The target is a putative quinol monooxygenase from Actinomycetes, with this sequence: MILITKFHARSNEAAAELRRRLLTTAASVPAETGNLGYEVCELEGRPEILYVVESWQTAVDAAGHVRRMEESGAIAGVLPLLAEPLSTTTLDTIPGERSS

The starting binder, a nanobody whose residues are numbered straight along the chain shown, is the first working design: QVQLVESGGGSVQAGGSLRLSCAASGRTISNYIVAWFRQAPGKERENVAVIFPGSGRTYYAESVKGRFTISRDNAKNTVYLQMNSLKPEDTAVYYCAAFRLLPEPDDDPDVNDYWGQGTQVTVSS

Every structure here, and every effect of a sequence change, is computed, inferred from how favorably a structure prediction model rates the interface; nothing is measured.

## Variant 1: positions 59 and 99

This variant carries two substitutions, tyrosine 59 to tryptophan in CDR2 and phenylalanine 99 to leucine in CDR3. Predicted annotation for the pair: strongly affinity-reducing. The working design stays unchanged. In it, the binder's Tyr59 lies against the target's Ala76 and Pro80, at the end of a helix, while Phe99 covers Pro85 and Leu86 in a neighboring loop. The model does not place the variant reliably, so the contacts of the new side chains cannot be read. One plausible factor is that leucine lacks the flat ring that phenylalanine sets against Pro85, but the larger tryptophan arrives at the same time and may share the blame.

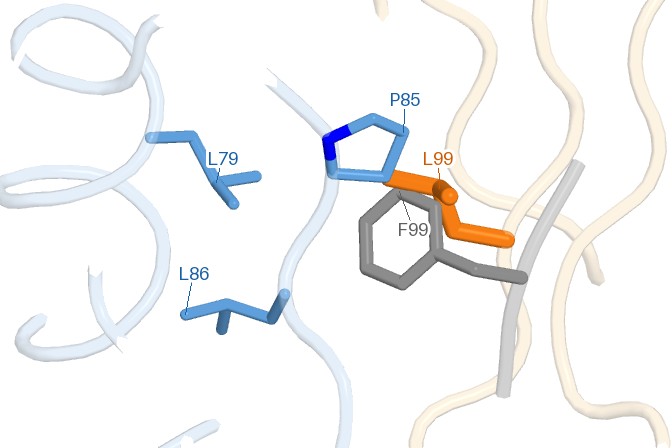
Phenylalanine 99 to leucine, with the old side chain in gray, the new one in orange and the target's Leu79, Pro85 and Leu86 in blue. Only one of the repeated predictions is pictured each time, with dashes for its possible hydrogen bonds; the description keeps to bonds found in a majority of the models.

## Variant 2: positions 101 and 112

Here leucine 101 to methionine is joined by asparagine 112 to aspartate, both in CDR3. Introducing the two together is predicted to lower binding to the target, and neither is kept. Leu101 of the working design nestles among the target's Val66, Ile75 and Leu86, and its backbone hydrogen-bonds to Thr88. Asn112 touches Ser87 and hydrogen-bonds with it. The variant's own contacts are too uncertain to describe. Aspartate brings a negative charge to a place where a neutral side chain had been working, which may be part of the cost, though the methionine cannot be ruled out.

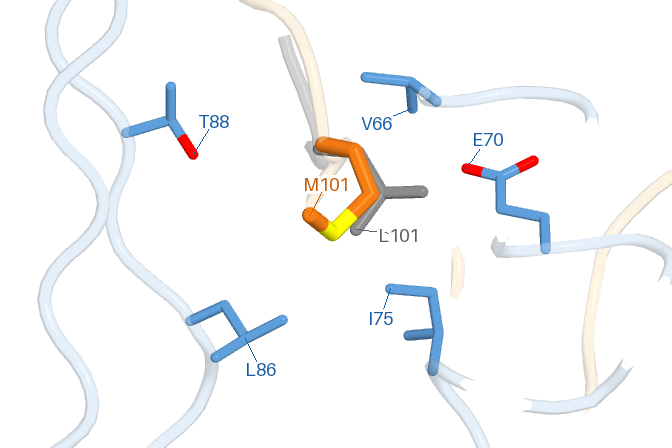
Leucine 101 to methionine, near the target's Val66, Glu70, Ile75, Leu86 and Thr88.

## Variant 3: positions 50 and 59

The next variant combines valine 50 to leucine with tyrosine 59 to histidine, both in CDR2. In silico, its affinity is on par with that of the working design, which is retained. The contacts agree. Residue 50 rests on the target's Leu79 before and after, and residue 59 still meets Ala76 and Pro80. The binder's Asn47, in the framework, also comes to touch Pro80. Valine and leucine are both nonpolar, which probably helps position 50 keep its hold on Leu79.

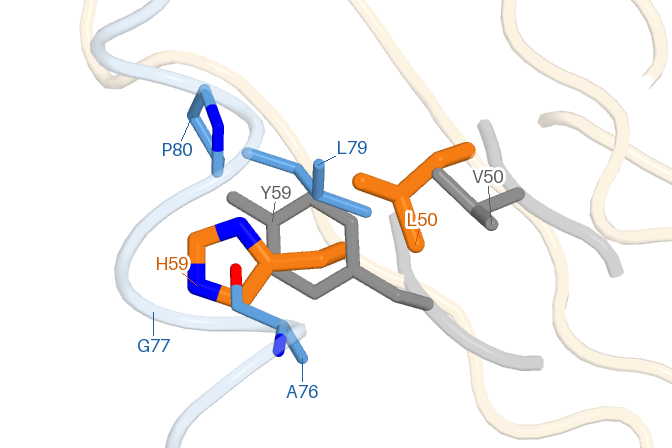
Valine 50 to leucine and tyrosine 59 to histidine, near the target's Ala76, Gly77, Leu79 and Pro80.

## Variant 4: positions 52 and 102

This variant pairs phenylalanine 52 to threonine in CDR2 with leucine 102 to phenylalanine in CDR3. Carrying both, the complex with the target is predicted to be less stable than the working design, which goes forward as it was. There, Phe52 spreads over the target's Glu70, Ile75 and Ala76, and Leu102 fits against Leu3, Ala63 and Val66. No dependable arrangement emerges for the replacements. Threonine is smaller and more polar than phenylalanine, so it is likely a poorer partner for Ile75 and Ala76; how much the bulkier Phe102 adds to the loss is unknown.

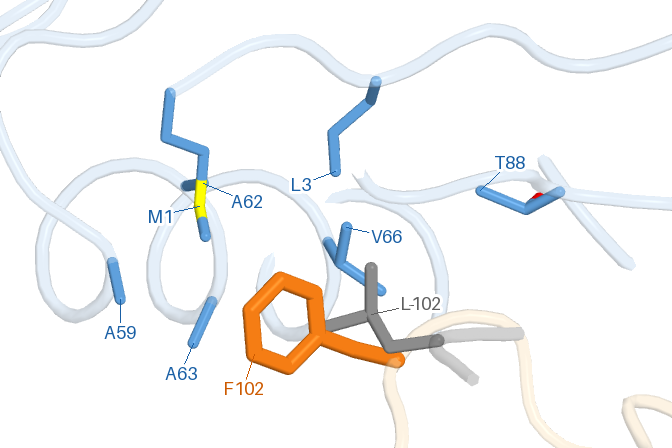
Leucine 102 to phenylalanine, near the target's Met1, Leu3, Ala59, Ala62, Ala63, Val66 and Thr88.

## Variant 5: positions 52 and 113

Phenylalanine 52 to leucine, in CDR2, is tested with aspartate 113 to asparagine, in CDR3. Predicted annotation for the pair: affinity-neutral. The working design is not replaced. Asn113 keeps the contact that Asp113 makes with the target's Pro85. Leu52, by contrast, only grazes Glu70 and no longer reaches Ile75 or Ala76. Other contacts fade too: Arg57 loses its side-chain hydrogen bond to the backbone of Glu70, Tyr59 leaves Pro80, and Ala97 leaves Pro85. The contacts alone do not explain why so many losses cost so little.

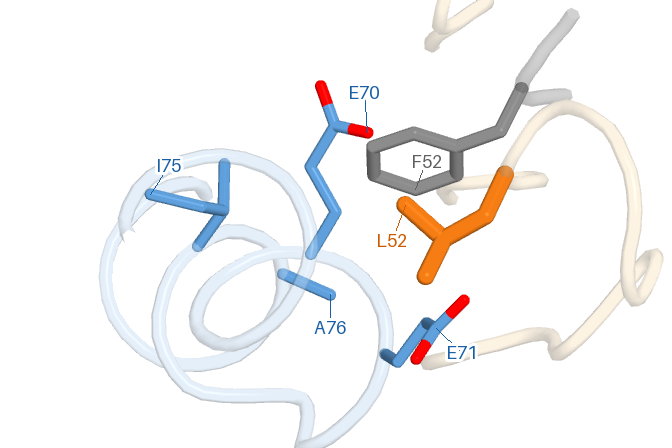
Phenylalanine 52 to leucine, near the target's Glu70, Glu71, Ile75 and Ala76.

## Variant 6: positions 99 and 101

Two neighbors in CDR3 change here, phenylalanine 99 to leucine and leucine 101 to valine. Introducing them is predicted to lower binding to the target, so both are set aside. In the working design Phe99 covers the target's Pro85 and Leu86, while Leu101 reaches Val66, Ile75 and Leu86 and offers its backbone to Thr88. The variant's pose is not trustworthy enough to show what replaces these contacts. Each new side chain is smaller than the one it replaces, so a less complete cover of this nonpolar surface is a reasonable inference.

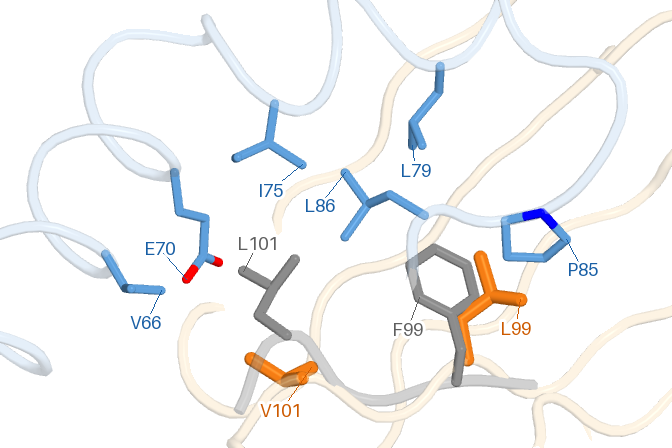
Phenylalanine 99 to leucine and leucine 101 to valine, with the variant laid onto the earlier design's pose, near the target's Val66, Glu70, Ile75, Leu79, Pro85 and Leu86.

## Variant 7: positions 57 and 101

This variant joins arginine 57 to asparagine in CDR2 with leucine 101 to isoleucine in CDR3. In silico, its affinity is on par with that of the working design, which remains the reference. Arg57 had used its side chain to hydrogen-bond to the backbone of the target's Glu70 and Glu71; Asn57 makes no lasting contact. Ile101 still touches Val66 and Leu86, exchanges Ile75 for Glu70, and keeps the backbone hydrogen bond to Thr88. Tyr59 drifts from Pro80. Isoleucine matches leucine in size and is equally nonpolar, which may be why position 101 holds most of its contacts.

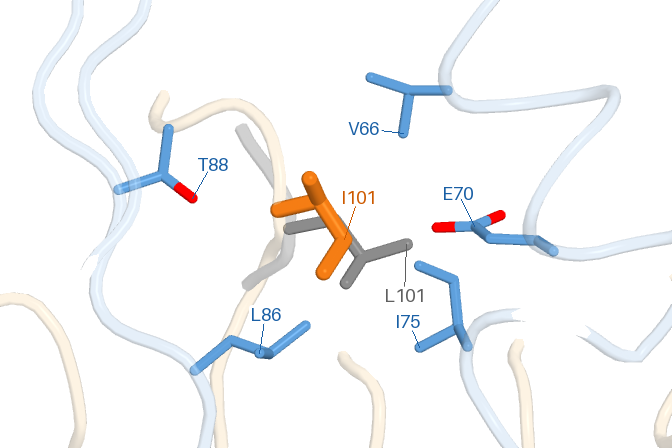
Leucine 101 to isoleucine, near the target's Val66, Glu70, Ile75, Leu86 and Thr88.

## Variant 8: positions 99 and 112

Phenylalanine 99 to leucine returns, now with asparagine 112 to alanine, again in CDR3. Carrying both, the complex with the target is predicted to be far less stable than the working design, and the pair is rejected. Phe99 had been resting on the target's Pro85 and Leu86, and Asn112 had been touching and hydrogen-bonding with Ser87. What the new residues do is unclear, because the predicted pose is unreliable. Alanine can offer Ser87 neither a side-chain hydrogen bond nor much surface, a likely handicap, although Leu99 may weigh as heavily.

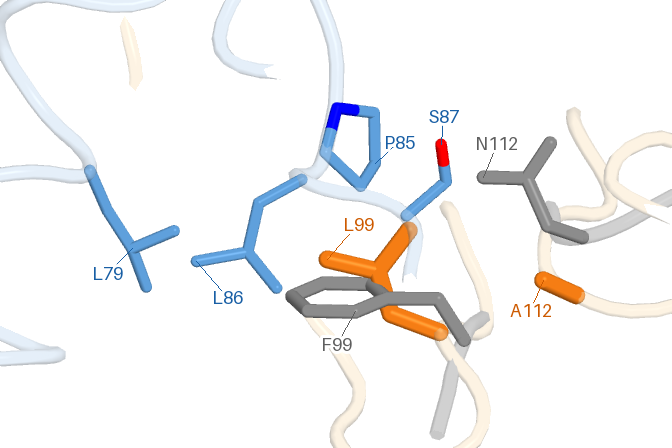
Phenylalanine 99 to leucine and asparagine 112 to alanine, with the variant laid onto the earlier design's pose, near the target's Leu79, Pro85, Leu86 and Ser87.

## Variant 9: positions 102 and 112

Leucine 102 to valine is combined with asparagine 112 to aspartate, both in CDR3. Predicted annotation for the pair: affinity-reducing. The working design carries on without them. Its Leu102 sits against the target's Leu3, Ala63 and Val66, where a strand meets a helix, and its Asn112 hydrogen-bonds with Ser87. The variant's contacts cannot be stated with any assurance. Valine is shorter than leucine and probably fills the space beside those three nonpolar residues less well, but Asp112 is a second possible cause.

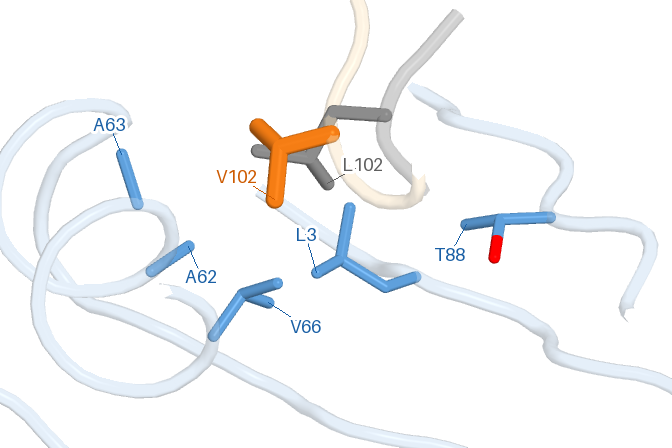
Leucine 102 to valine, near the target's Leu3, Ala62, Ala63, Val66 and Thr88.

## Variant 10: positions 52 and 102

Two charged residues enter here, through phenylalanine 52 to arginine in CDR2 and leucine 102 to aspartate in CDR3. Introducing them is predicted to lower binding to the target by a wide margin, and the working design is left alone. Phe52 had been lying across the target's Glu70, Ile75 and Ala76, and Leu102 against Leu3, Ala63 and Val66. The model finds no settled placement for the variant. Charged side chains are generally poor company for nonpolar ones such as these, which is the likeliest reason, though the pair does not show which charge hurts more.

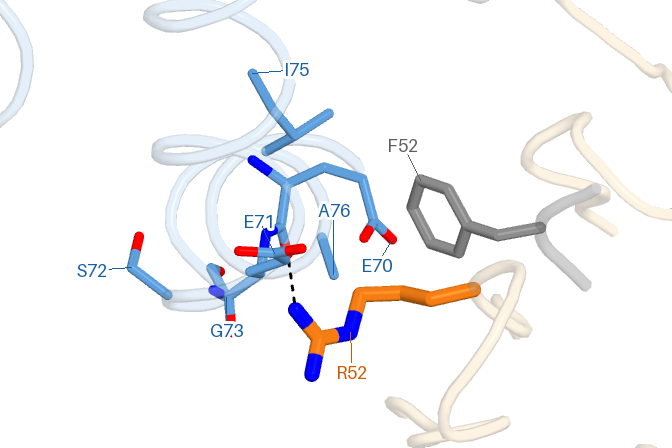
Phenylalanine 52 to arginine, near the target's Glu70, Glu71, Ser72, Gly73, Ile75 and Ala76.

## Variant 11: positions 112 and 113

Adjacent CDR3 residues change together, asparagine 112 to phenylalanine and aspartate 113 to glutamine. In silico, the variant's affinity is far improved over the previous best, and it becomes the working design. Phe112 gives up the hydrogen bond with the target's Ser87 but covers both Ser87 and Thr88. Gln113 stays against Pro85 and adds a hydrogen bond with Glu84. Elsewhere, Arg57 forms a salt bridge with Glu70, while Tyr59 loses Pro80. The broader surface of phenylalanine plausibly helps, but the gain belongs to the pair and cannot be divided from this result.

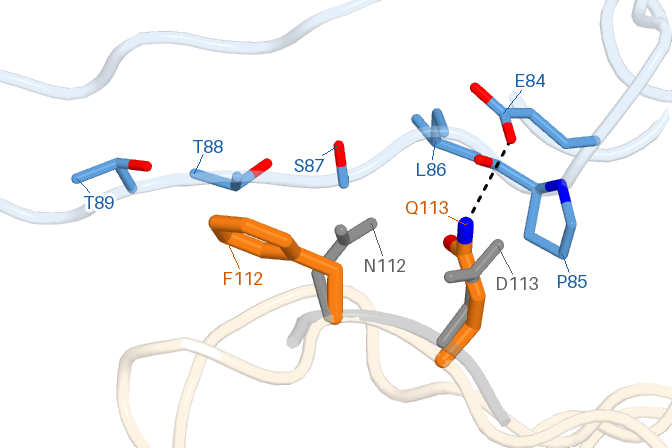
Asparagine 112 to phenylalanine and aspartate 113 to glutamine, near the target's Glu84, Pro85, Leu86, Ser87, Thr88 and Thr89.

## Variant 12: positions 52 and 112

Phenylalanine 52 to methionine, in CDR2, accompanies phenylalanine 112 to asparagine, which restores the starting residue in CDR3. Carrying both, the complex with the target is predicted to be far less stable than the working design, which keeps its two phenylalanines. Met52 retains the target's Glu70 but loses Ile75 and Ala76. Asn112 regains its hydrogen bond with Ser87 and gives up Thr88. The salt bridge between Arg57 and Glu70 disappears, as does the contact of the binder's Glu44 with Arg10. The smaller nonpolar contact at both positions may account for the drop, in shares that remain unknown.

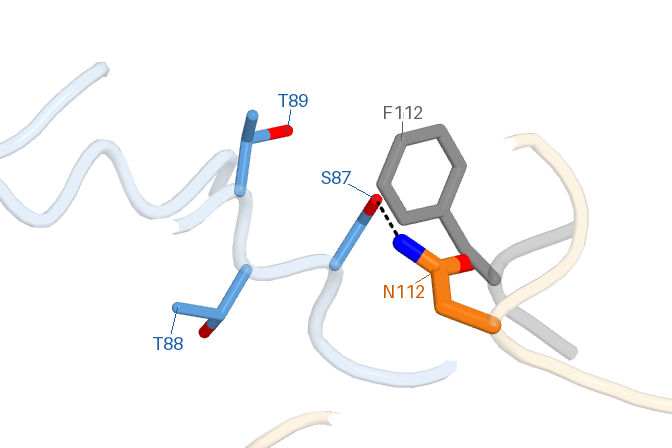
Phenylalanine 112 to asparagine, near the target's Ser87, Thr88 and Thr89.

## Variant 13: positions 33 and 102

Isoleucine 33 to proline, in CDR1, is paired with leucine 102 to methionine, in CDR3. Predicted annotation for the pair: affinity-enhancing. Both are carried into the new working design. Residue 33 has no lasting contact with the target before or after, and Met102 keeps to the same Leu3, Ala63 and Val66 as Leu102. The visible changes lie elsewhere. The side chain of Gln113 now hydrogen-bonds to the backbone of Pro85 and also bonds with Ser87, while the backbone of Leu101 lets go of Thr88. The contacts do not reveal which substitution brings the improvement.

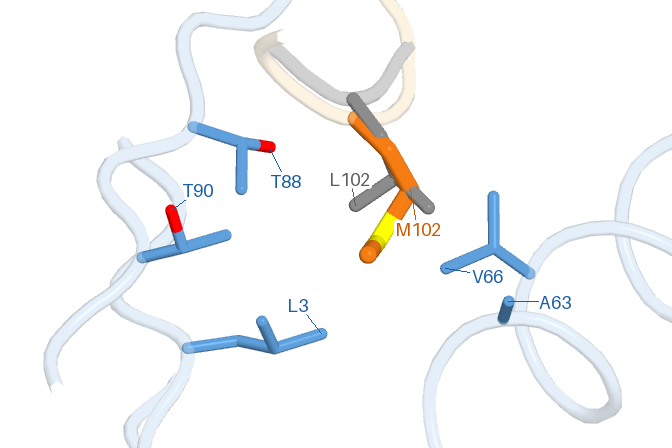
Leucine 102 to methionine, near the target's Leu3, Ala63, Val66, Thr88 and Thr90.

## Variant 14: positions 103 and 112

Proline 103 to methionine is made alongside phenylalanine 112 to asparagine, both in CDR3. Introducing them is predicted to lower binding to the target sharply, and the working design is kept. Pro103 had been touching the target's Thr88 and Thr90; Met103 instead hydrogen-bonds to Thr90 through its own backbone. Asn112 holds on to Ser87 but loses Thr88, and Gln113 no longer rests on Pro85. Asparagine is smaller than phenylalanine and covers less of this strand, a probable contribution, with the share due to Met103 left open.

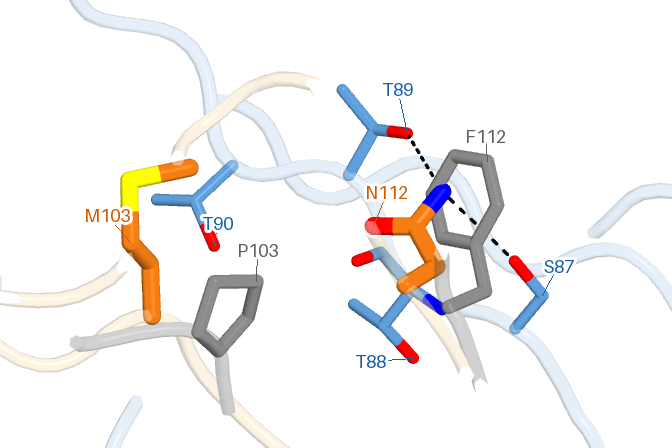
Proline 103 to methionine and phenylalanine 112 to asparagine, near the target's Ser87, Thr88, Thr89 and Thr90.

## Variant 15: positions 97 and 99

Alanine 97 to aspartate and phenylalanine 99 to asparagine both fall in CDR3. In silico, the variant's affinity is far below that of the working design, which is unaltered. There, Ala97 touches the target's Pro85, and Phe99 now bridges Leu79 and Pro85. The variant's placement is too doubtful for its contacts to be described. Both substitutions set a polar or charged group where a nonpolar one had faced nonpolar residues, a mismatch that probably matters, though the two effects are not separated.

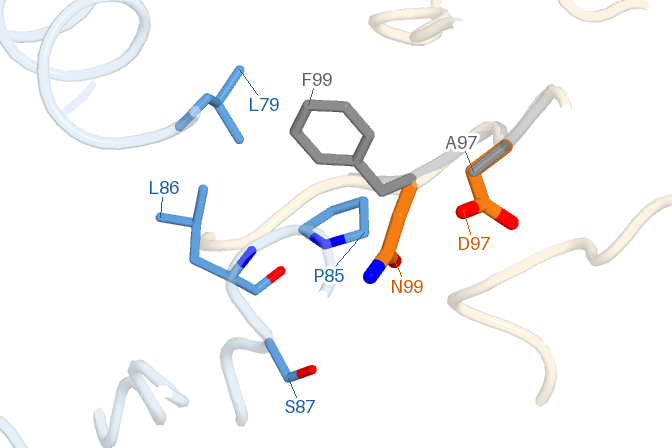
Alanine 97 to aspartate and phenylalanine 99 to asparagine, with the variant laid onto the earlier design's pose, near the target's Leu79, Pro85, Leu86 and Ser87.

## Variant 16: positions 52 and 57

Two CDR2 residues change, phenylalanine 52 to methionine and arginine 57 to serine. Carrying them, the complex with the target is predicted to be far less stable than the working design, so neither is adopted. Yet Met52 still touches the target's Glu70, Ile75 and Ala76, just as Phe52 does. Arg57 had only a faint contact with Glu70 and Glu71 to lose, and Ser57 makes none. Val50 even gains Ala76. These contacts do not account for so large a fall.

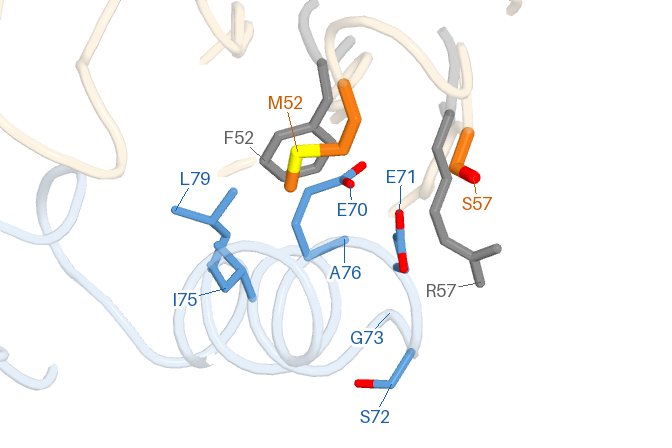
Phenylalanine 52 to methionine and arginine 57 to serine, near the target's Glu70, Glu71, Ser72, Gly73, Ile75, Ala76 and Leu79.

## Variant 17: positions 55 and 99

Serine 55 to arginine, in CDR2, is combined with phenylalanine 99 to leucine, in CDR3. Predicted annotation for the pair: strongly affinity-reducing. The working design survives intact, with Ser55 hydrogen-bonding to the target's Glu70 and Phe99 lying on Leu79 and Pro85. No reliable pose shows what Arg55 does, even though its positive charge might have been expected to suit Glu70. Leu99 again lacks the aromatic ring, which is a likely part of the problem, but the pair leaves the balance undecided.

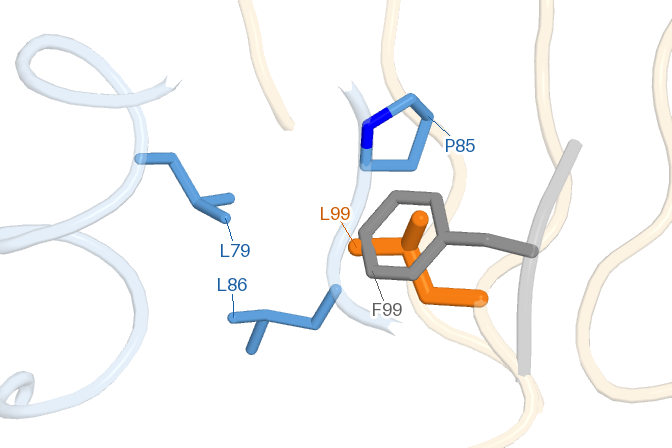
Phenylalanine 99 to leucine, near the target's Leu79, Pro85 and Leu86.

## Variant 18: positions 59 and 112

Tyrosine 59 to asparagine, in CDR2, is introduced with phenylalanine 112 to tyrosine, in CDR3. The two together are predicted to lower binding to the target by a large amount, and they are discarded. Tyr59 had been resting on the target's Ala76, and Phe112 on Ser87 and Thr88. The variant's own contacts stay unresolved. Asparagine is small and polar and has no ring to lay against Ala76, which may explain some of the loss. Tyr112 differs from phenylalanine by only a hydroxyl group, and its part cannot be judged.

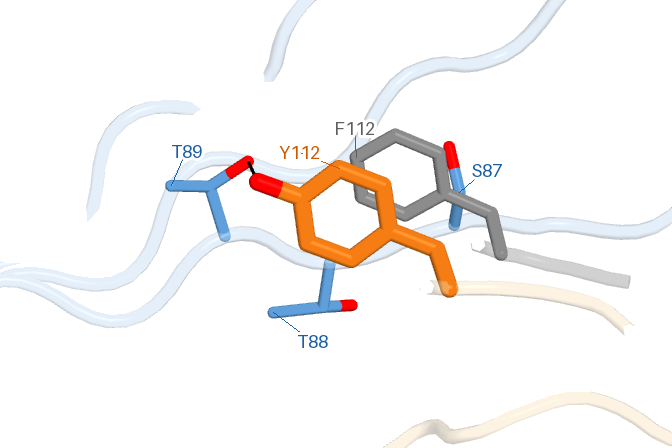
Phenylalanine 112 to tyrosine, near the target's Ser87, Thr88 and Thr89.

## Variant 19: positions 99 and 113

Phenylalanine 99 to tyrosine and glutamine 113 to tyrosine are both in CDR3. In silico, the variant's affinity is far below that of the working design, which again stands. Its Phe99 covers the target's Leu79 and Pro85, and its Gln113 touches Pro85, hydrogen-bonds to that residue's backbone and bonds with Ser87. Whether any of this survives is unclear, since the variant is not placed with certainty. Tyr99 would bring a polar hydroxyl to a mostly nonpolar spot, a possible cost, but losing Gln113 could matter as much.

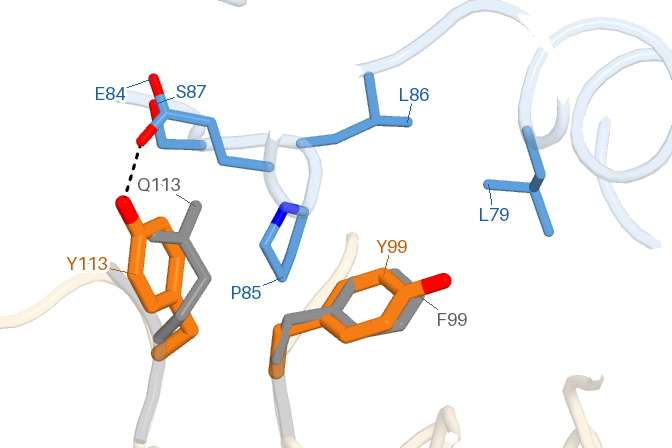
Phenylalanine 99 to tyrosine and glutamine 113 to tyrosine, near the target's Leu79, Glu84, Pro85, Leu86 and Ser87.

## What this target wants from a binder

The best design overall is the one formed at variant 13, which differs from the start by proline 33, methionine 102, phenylalanine 112 and glutamine 113, and is predicted to bind far better: QVQLVESGGGSVQAGGSLRLSCAASGRTISNYPVAWFRQAPGKERENVAVIFPGSGRTYYAESVKGRFTISRDNAKNTVYLQMNSLKPEDTAVYYCAAFRLMPEPDDDPDVFQYWGQGTQVTVSS

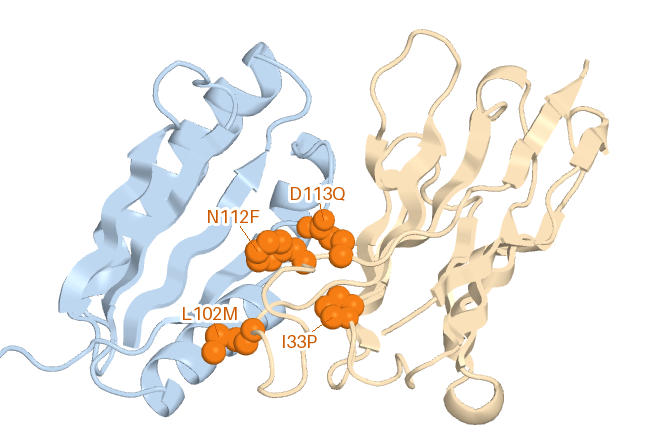
The whole final complex, with the target in pale blue, the binder in pale orange and the side chains that differ from the start as orange spheres.

The predictions favor a binder that presents a nonpolar CDR3 to the groove between the target's helix and strands. Position 99 favors phenylalanine: leucine, asparagine and tyrosine all accompany losses, though always beside another substitution. Position 101 favors a nonpolar side chain of leucine's size, since isoleucine is tolerated, while methionine and valine appear only in weaker pairs. Position 102, facing Leu3, Ala63 and Val66, favors methionine or leucine; valine, phenylalanine and especially aspartate come with declines.

Beside Ser87 and Thr88, position 112 favors phenylalanine. Both returns to asparagine come with large losses, and aspartate, alanine and tyrosine also fare badly in their pairs. Next to it, glutamine at 113 suits Pro85 and Ser87 through contact and hydrogen bonds, whereas tyrosine there is a poor prospect. Proline 103 and alanine 97 are best left alone, on the evidence of one paired test each.

In CDR2, position 52 favors phenylalanine over Ile75 and Ala76. Leucine is tolerated once, but threonine, arginine and methionine all accompany losses. Position 59 favors tyrosine, with histidine acceptable and tryptophan or asparagine risky. Position 50 needs only a modest nonpolar side chain for Leu79. Serine 55 suits Glu70, while arginine 57 seems less critical, at least in the starting design.

Above all, the predictions advise against placing charge on the nonpolar patches and against trimming the aromatic side chains that cover them. Because every variant changes two positions at once, these preferences are guides to the next design, and single substitutions would be needed to settle each one.